Client: The target is a putative transcriptional regulator from Idiomarinaceae, possibly a single domain of it: MQNAISICKAFGDETRMQIMLMLFSAEELCVCELTAALDLSQPKISRHINILRGANLVESERRGQWMFYRIASSAPAWVDALLQSEQTQFGPALMRANERLSGMASRPSCC

The starting binder is a nanobody, numbered sequentially along its chain: DVQLVESGGGLVQPGGSLRLSCAASESSSRIPTMAWYRQGPGEQRELVAVIFSGDSTEYADSVKGRFTISRDNAKNMVYLLMSNLRPEDTAVYYCNRFFGGPWGQGTQVTVSS

Folding the sequences together gives this model.
């Protein structure tokens, strides 16, 4: 069961909002892509992902040796509305994240 | 490549205009955030413009004021209107989901006198 208070607490961090906006835009990403795009350490990204998973906002799928993340199918519809609204506010930051991700040497389907 | 087809490129003189098109297959339950990228000779691929799911847009500084991204969700089409083209705009242009991959073949734009 998803609790609106728990969801709002999970969104109450700039990094977690950016992770959710990236997943909203890209459908799915792995930890190395999030790490590169946000220019943060993998332990920090993993910690934020775990918080989002604990709030049932993010789900994971293993493909070979890689873990992919996406917005949980069980997430309430108002989460989509929030993310659509916040894309404008975070537009420049998302463009910078895209630039960093485009510079990854091993991006393709493997990650 | 299978889901995205770019078209509309060509040879144009400096100062000219072109309109690029991107046909996308219907896919997810969400309206996607879409973007145009370009890659010039010997350069890394760079983001040119993005249109978010709510239709707000952002542009690279190098094209701001000259390029306009737009879309028609009913037709699953994304467009890039390029005006006042310069030789440095010469590149292969690609469309994709924002943060997306894999890449299609792209469409070549050559700005030369």
């Amino acid at each position: 069961m998803q609790n609106a208070i728990s969801i709002c607490k999970a969104f109450g961090d700039e990094t977690r909002m950016q992770i959710m906006l990236m997943l909203f835009s890209a459908e799915e990403l792995c930890v190395c892509e999030l790490t590169a795009a946000l220019d943060l350490s993998q332990p920090k990204i993993s910690r934020h992902i775990n918080i989002l998973r604990g709030a049932n906002l993010v789900e994971s799928e293993r493909r070979g040796q890689w873990m992919f993340y996406r917005i949980a199918s069980s997430a309430p519809a108002w989460v989509d509305a929030l993310l659509q609204s916040e894309q404008t506010q975070f537009g420049p930051a998302l463009m910078r994240a895209n630039e960093r991700l485009s510079g990854m040497a091993s991006r393709p389907s493997c990650c | 490549d299978v889901q995205l087809v770019e078209s509309g490129g060509g040879l144009v003189q400096p100062g000219g205009s072109l309109r690029l098109s991107c046909a996308a297959s219907e896919s997810s339950s969400r309206i996607p955030t879409m973007a145009w990228y370009r890659q010039g000779p010997g350069e890394q691929r760079e983001l040119v413009a993005v249109i978010f799911s709510g239709d707000s847009t952002e542009y690279a500084d190098s094209v701001k004021g000259r390029f306009t991204i737009s879309r028609d969700n009913a037709k699953n089409m994304v467009y890039l209107l390029m005006s006042n083209l310069r030789p440095e705009d010469t590149a292969v242009y690609y469309c994709n989901r924002f943060f997306g991959g894999p890449w299609g073949q792209g469409t070549q734009v050559t700005v030369s006198s």

Where does it sit?

Consultant: On a mostly helical surface, which includes target residues Met22 to Ala26, a stretch from Asp80 to Leu101, and Arg107 in a loop. All three CDR loops take part, along with the nanobody's framework residues Tyr37 and Leu47. Every structure and outcome here is computed, not measured. Each round alters the template, meaning the best design so far, and is compared with it.

Client: Round 1 is Gly100Asp in CDR3, where the glycine just grazes the target's Arg107. What happens?

Consultant: The prediction is essentially unchanged, so the template stays. Asp100 forms a salt bridge with Arg107, but the binder's Phe99 loses the target's Leu94. The charge pair may gain little because water competes for both partners.

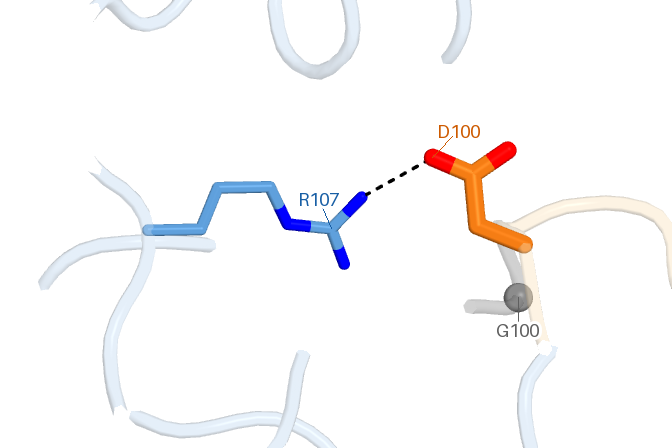
Gly100Asp beside target Arg107, with the old residue gray, the new one orange and the target blue. Here and below, any dashes link polar atoms that lie close in one sampled model; only those that persist from model to model count as bonds in the text.

Client: Round 2 tries Gly100Asn at that same glycine.

Consultant: Another tie, and it is not kept. Asn100 only brushes the target's Ala26 and Arg107, apparently too lightly to matter.

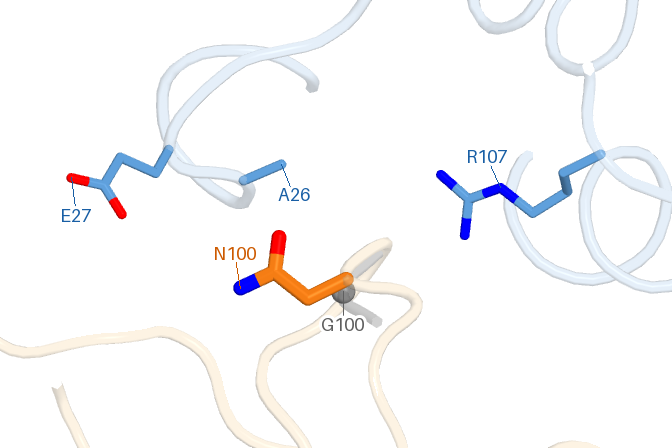
Gly100Asn with target Ala26, Glu27 and Arg107.

Client: Round 3 is Thr33Asp in CDR1. The threonine rests on the target's Ser25 and hydrogen-bonds to its Gln87.

Consultant: The modelled interface improves, and this becomes the template. Asp33 keeps those contacts and adds a hydrogen bond to Ser25. A carboxylate can accept bonds from both a hydroxyl and an amide, which probably outweighs two losses: the backbone bond from binder Ser53 to Gln87, and binder Phe98's contact with Ser25.

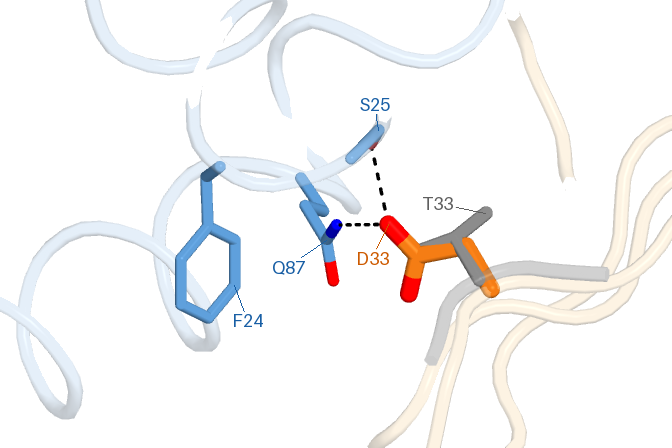
Thr33Asp with target Phe24, Ser25 and Gln87.

Client: In round 4, Ser53Thr changes a CDR2 serine now in faint contact with the target's Phe24, Gln84 and Gln87.

Consultant: It comes out level, so serine stays. Thr53 settles against Gln84, but the extra methyl group seems to add little.

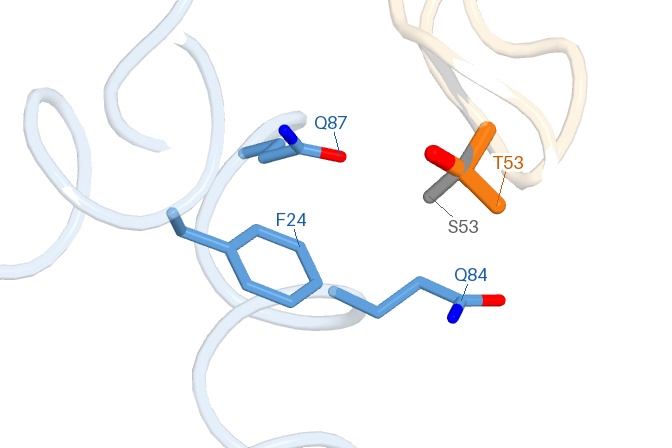
Ser53Thr with target Phe24, Gln84 and Gln87.

Client: Round 5 is Arg97Leu + Phe99Glu in CDR3. Arg97 forms a salt bridge with target Glu27 and bonds to the backbone of Ser25. Phe99 nestles among target Met22, Ser25, Ala26, Leu94, Ala97, Asn98 and Leu101, its backbone bonding to Arg107.

Consultant: The variant comes out far behind in the prediction and is dropped. It has no reliable placement on the target, so there are no new contacts to describe. Removing a salt bridge and putting a charge into a largely nonpolar pocket could each be costly, and their effects cannot be separated.

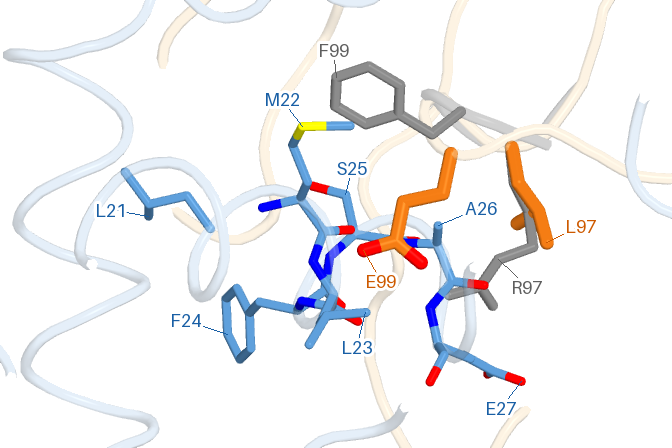
Arg97Leu + Phe99Glu overlaid on the template's pose, with target residues Leu21 through Glu27.

Client: Round 6 brings Gly100Asn to the template containing Asp33. The glycine still only skims the target's Arg107.

Consultant: This time it comes out ahead in the prediction and is carried forward. Asn100 lightly touches target Ala26, Glu28 and Arg107. The backbone of binder Phe98 gains a hydrogen bond to target Asn98, while Phe99 loses Leu94. The loop may settle differently, but the contacts do not really explain the difference from round 2.

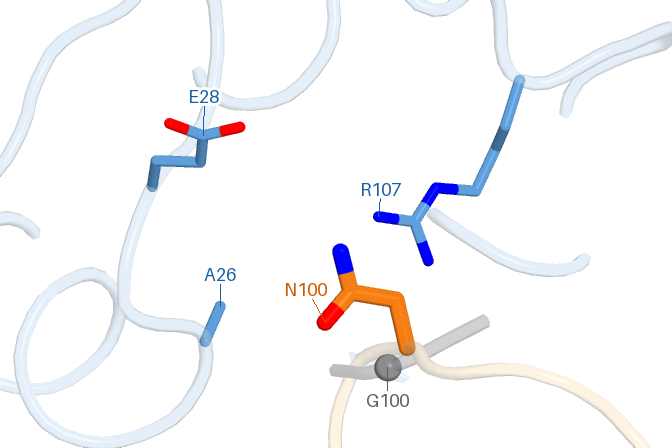
Gly100Asn with target Ala26, Glu28 and Arg107.

Client: Round 7 revisits Ser53Thr, with the serine now hydrogen-bonded to the target's Gln84.

Consultant: The prediction hardly moves, and the template stands. Thr53 makes only glancing contact with Gln84 and Gln87, while binder Phe99 gains contact with target Leu101. Either small hydroxyl side chain seems to serve.

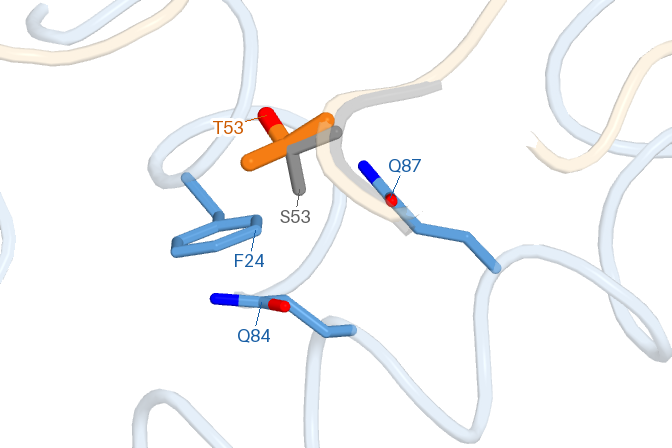
Ser53Thr with target Phe24, Gln84 and Gln87.

Client: Round 8 is Gly54Asn + Glu58Phe in CDR2. Gly54 scarcely reaches the target's Gln84 and Gln87, and Glu58 lies over its Gly91, Pro92 and Met95.

Consultant: With this pair the modelled interface improves, giving a new template. Asn54 lies against both glutamines and hydrogen-bonds to Thr88 and the backbone of Gln84. Its own backbone bonds to Gln87, as that of binder Ser53 does again. Phe58 covers the glutamate's patch plus target Thr88. An amide plausibly suits the polar site and a ring the nonpolar one, but neither can take sole credit.

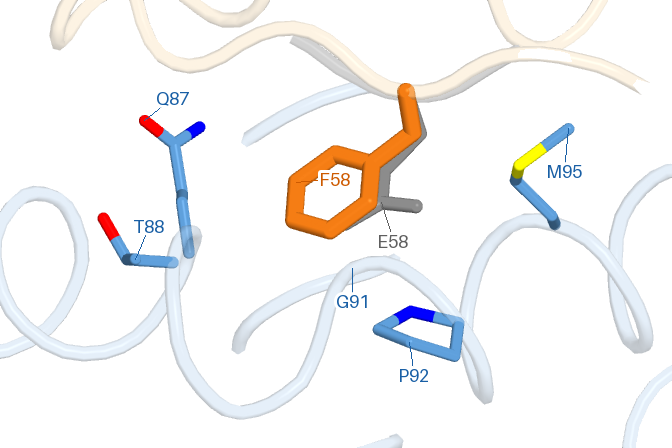
Glu58Phe with target Gln87, Thr88, Gly91, Pro92 and Met95.

Client: Round 9 is Asp55Gly + Asn100Gly. Asp55, in CDR2, has no lasting target contact, and Asn100 now hydrogen-bonds to the target's Ser102.

Consultant: There is no clear difference, so neither is adopted. Gly55 also stays clear of the target, and Gly100 bonds to Arg107 through its backbone. One hydrogen bond may simply replace another, which suggests Asn100 is not essential.

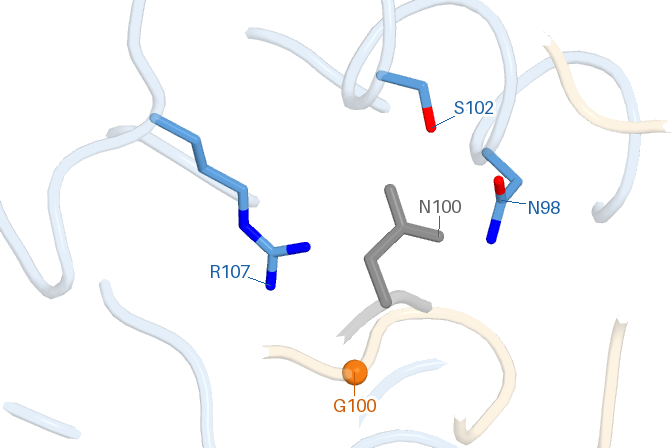
Asn100Gly with target Asn98, Ser102 and Arg107.

Client: What about round 10, Ser56Arg? This CDR2 serine sits against the target's Thr88.

Consultant: The modelled interface deteriorates, and serine is retained. Arg56 still touches Thr88 but finds no charged partner, while binder Ser53 and Asn54 lose their hydrogen bonds to Gln87. The long side chain probably nudges the loop out of position.

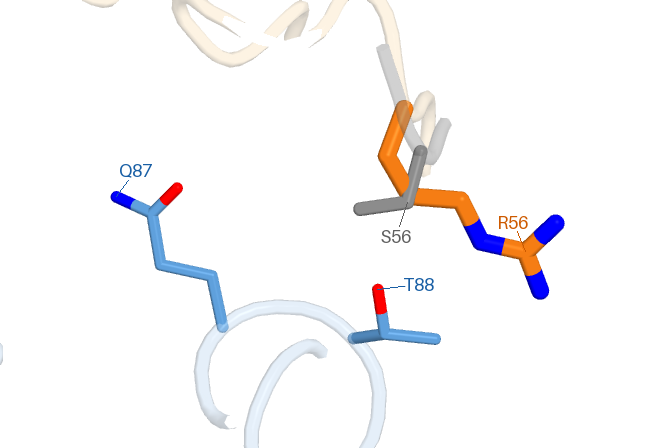
Ser56Arg with target Gln87 and Thr88.

Client: Round 11 is Asn54Thr + Phe99Ser. Asn54 bonds to the target's Gln84, Gln87 and Thr88, and Phe99 fills the pocket around its Met22, Ala97 and Leu101.

Consultant: This falls far behind in the prediction and is discarded. Thr54 merely leans on Gln84. Ser99 bonds to the backbone of Ser25 and keeps Ala26 and Arg107, but no longer reaches the rest of the pocket. Binder Glu46 also ends up near target Glu99, a like charge. The vacated pocket and the lost CDR2 bonds may both contribute.

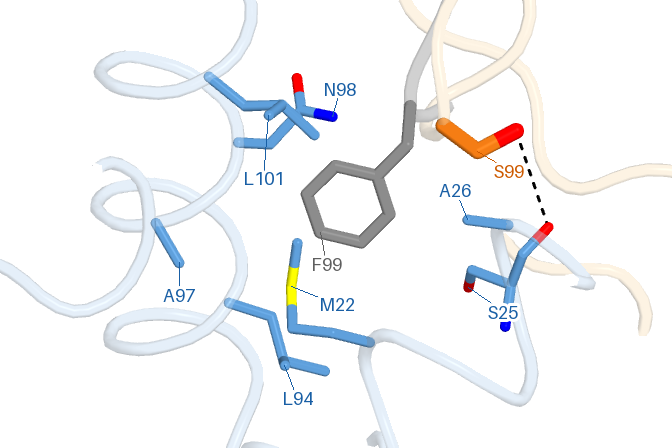
Phe99Ser with target Met22, Ser25, Ala26, Leu94, Ala97, Asn98 and Leu101.

Client: Round 12 is Phe52Leu + Phe99Leu. Phe52, in CDR2, lies across the target's Gln87, Gly91 and Leu94, and Phe99 occupies that same pocket.

Consultant: The pair comes out behind in the prediction, so both rings stay. Leu52 retains only Gln87, while Leu99 keeps most of the pocket but misses Ala97. Leucine is hydrophobic too, yet probably covers these surfaces less well than a flat ring. Which substitution costs more is unresolved.

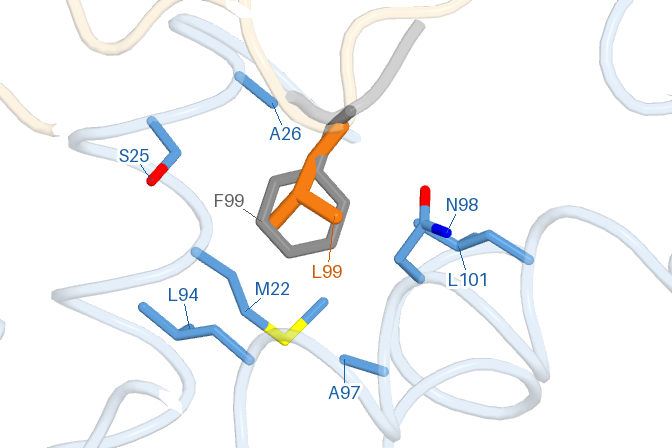
Phe99Leu with target Met22, Ser25, Ala26, Leu94, Ala97, Asn98 and Leu101.

Client: Round 13, Asp33Arg, replaces the aspartate that links the target's Ser25 and Gln87.

Consultant: The modelled interface deteriorates sharply, and Asp33 remains. Arg33 bonds to the backbone of target Phe24 and Ser25 but gives up Gln87, and binder Ser53 and Asn54 lose their backbone bonds to that glutamine. Threonine and aspartate are both short and can accept its hydrogen bond, whereas arginine is a long donor that likely crowds the site.

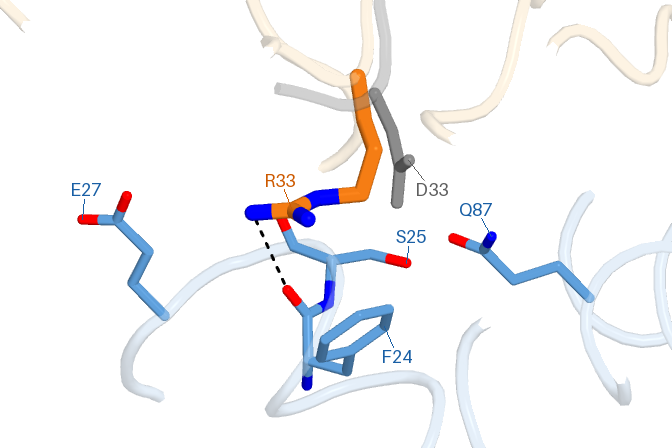
Asp33Arg with target Phe24, Ser25, Glu27 and Gln87.

Client: Round 14 is Phe52Trp alone, changing the ring that spans the target's Gln87, Gly91 and Leu94.

Consultant: It lands far behind in the prediction and is set aside. Trp52 touches Gln87 and Leu94 but not Gly91, and the backbone bonds from binder Ser53 and Asn54 to Gln87 disappear. Glycine leaves a shallow hollow on a helix, and the larger ring may fit it poorly enough to lift CDR2.

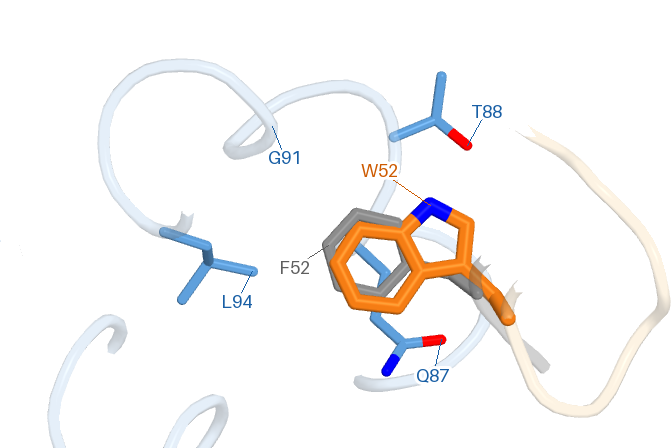
Phe52Trp with target Gln87, Thr88, Gly91 and Leu94.

Client: In round 15, Phe58Gln replaces the ring over the target's Thr88, Gly91, Pro92 and Met95.

Consultant: The two are about even, and Phe58 stays. Gln58 holds all of those contacts except Thr88, so a ring seems optional here. The gain in round 8 may owe more to Asn54, or to removing the glutamate's charge.

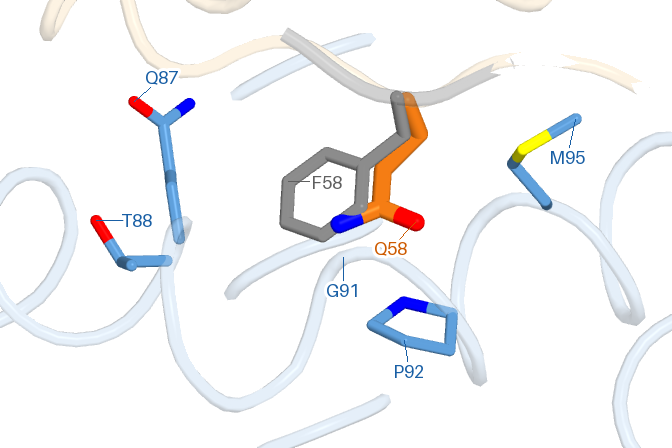
Phe58Gln with target Gln87, Thr88, Gly91, Pro92 and Met95.

Client: Round 16 is Arg30Lys in CDR1, where the arginine leans on the target's Phe24.

Consultant: No real change is predicted, and the template keeps arginine. Lys30 also rests on Phe24 and adds a hydrogen bond to its backbone. Either long aliphatic stem can presumably cover that ring.

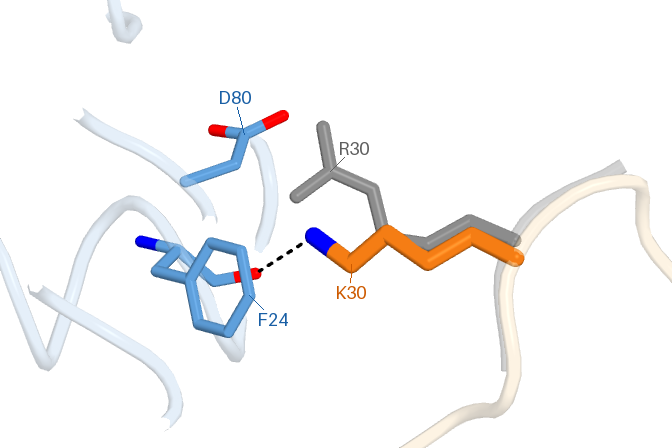
Arg30Lys with target Phe24 and Asp80.

Client: Round 17 is Phe98Leu in CDR3. The phenylalanine touches the target's Leu94, Met95 and Asn98, and its backbone bonds to Asn98.

Consultant: The result matches the template, which is kept. Leu98 touches Ser25 and Asn98 but loses the other contacts and the bond. Meanwhile binder Phe99 picks up Leu94 and Tyr37 closes on Asn98, so neighbours may compensate.

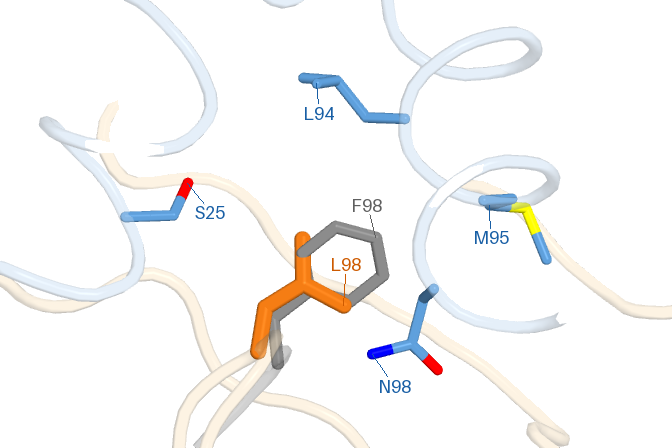
Phe98Leu with target Ser25, Leu94, Met95 and Asn98.

Client: Which design is best overall?

Consultant: The template from round 8, carrying Thr33Asp + Gly54Asn + Glu58Phe + Gly100Asn. It comes out far ahead of the start in the prediction, with a confidently modelled interface.

Its sequence is: DVQLVESGGGLVQPGGSLRLSCAASESSSRIPDMAWYRQGPGEQRELVAVIFSNDSTFYADSVKGRFTISRDNAKNMVYLLMSNLRPEDTAVYYCNRFFNGPWGQGTQVTVSS

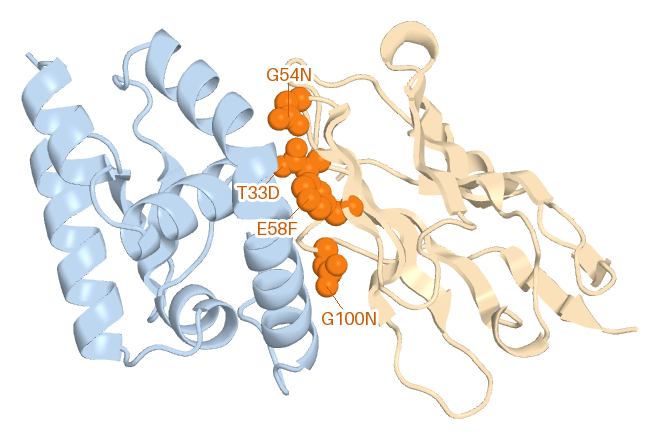
The final complex, with the target pale blue, the binder pale orange and the side chains that differ from the start as orange spheres.

Client: So what does this target want from a binder?

Consultant: The predictions favor a polar network around the target's Gln87, with hydrophobic packing beside it. The network draws on a short hydrogen-bond acceptor at binder position 33, best aspartate, with serine or threonine at 53 and asparagine at 54. For packing, they favor phenylalanine at 52 over target Gly91 and Leu94, and at 99 in the pocket by target Met22, Ala97 and Leu101. Arg97 is worth keeping opposite target Glu27, although the evidence for 54, 97 and 99 comes only from paired substitutions.

Binder positions 30, 58, 98 and 100 look more forgiving, accepting lysine, glutamine, leucine and glycine respectively. Avoid arginine at 33 or 56 and tryptophan at 52, all bulky replacements that cost modelled bonds to Gln87, and be wary of small or charged side chains at 99.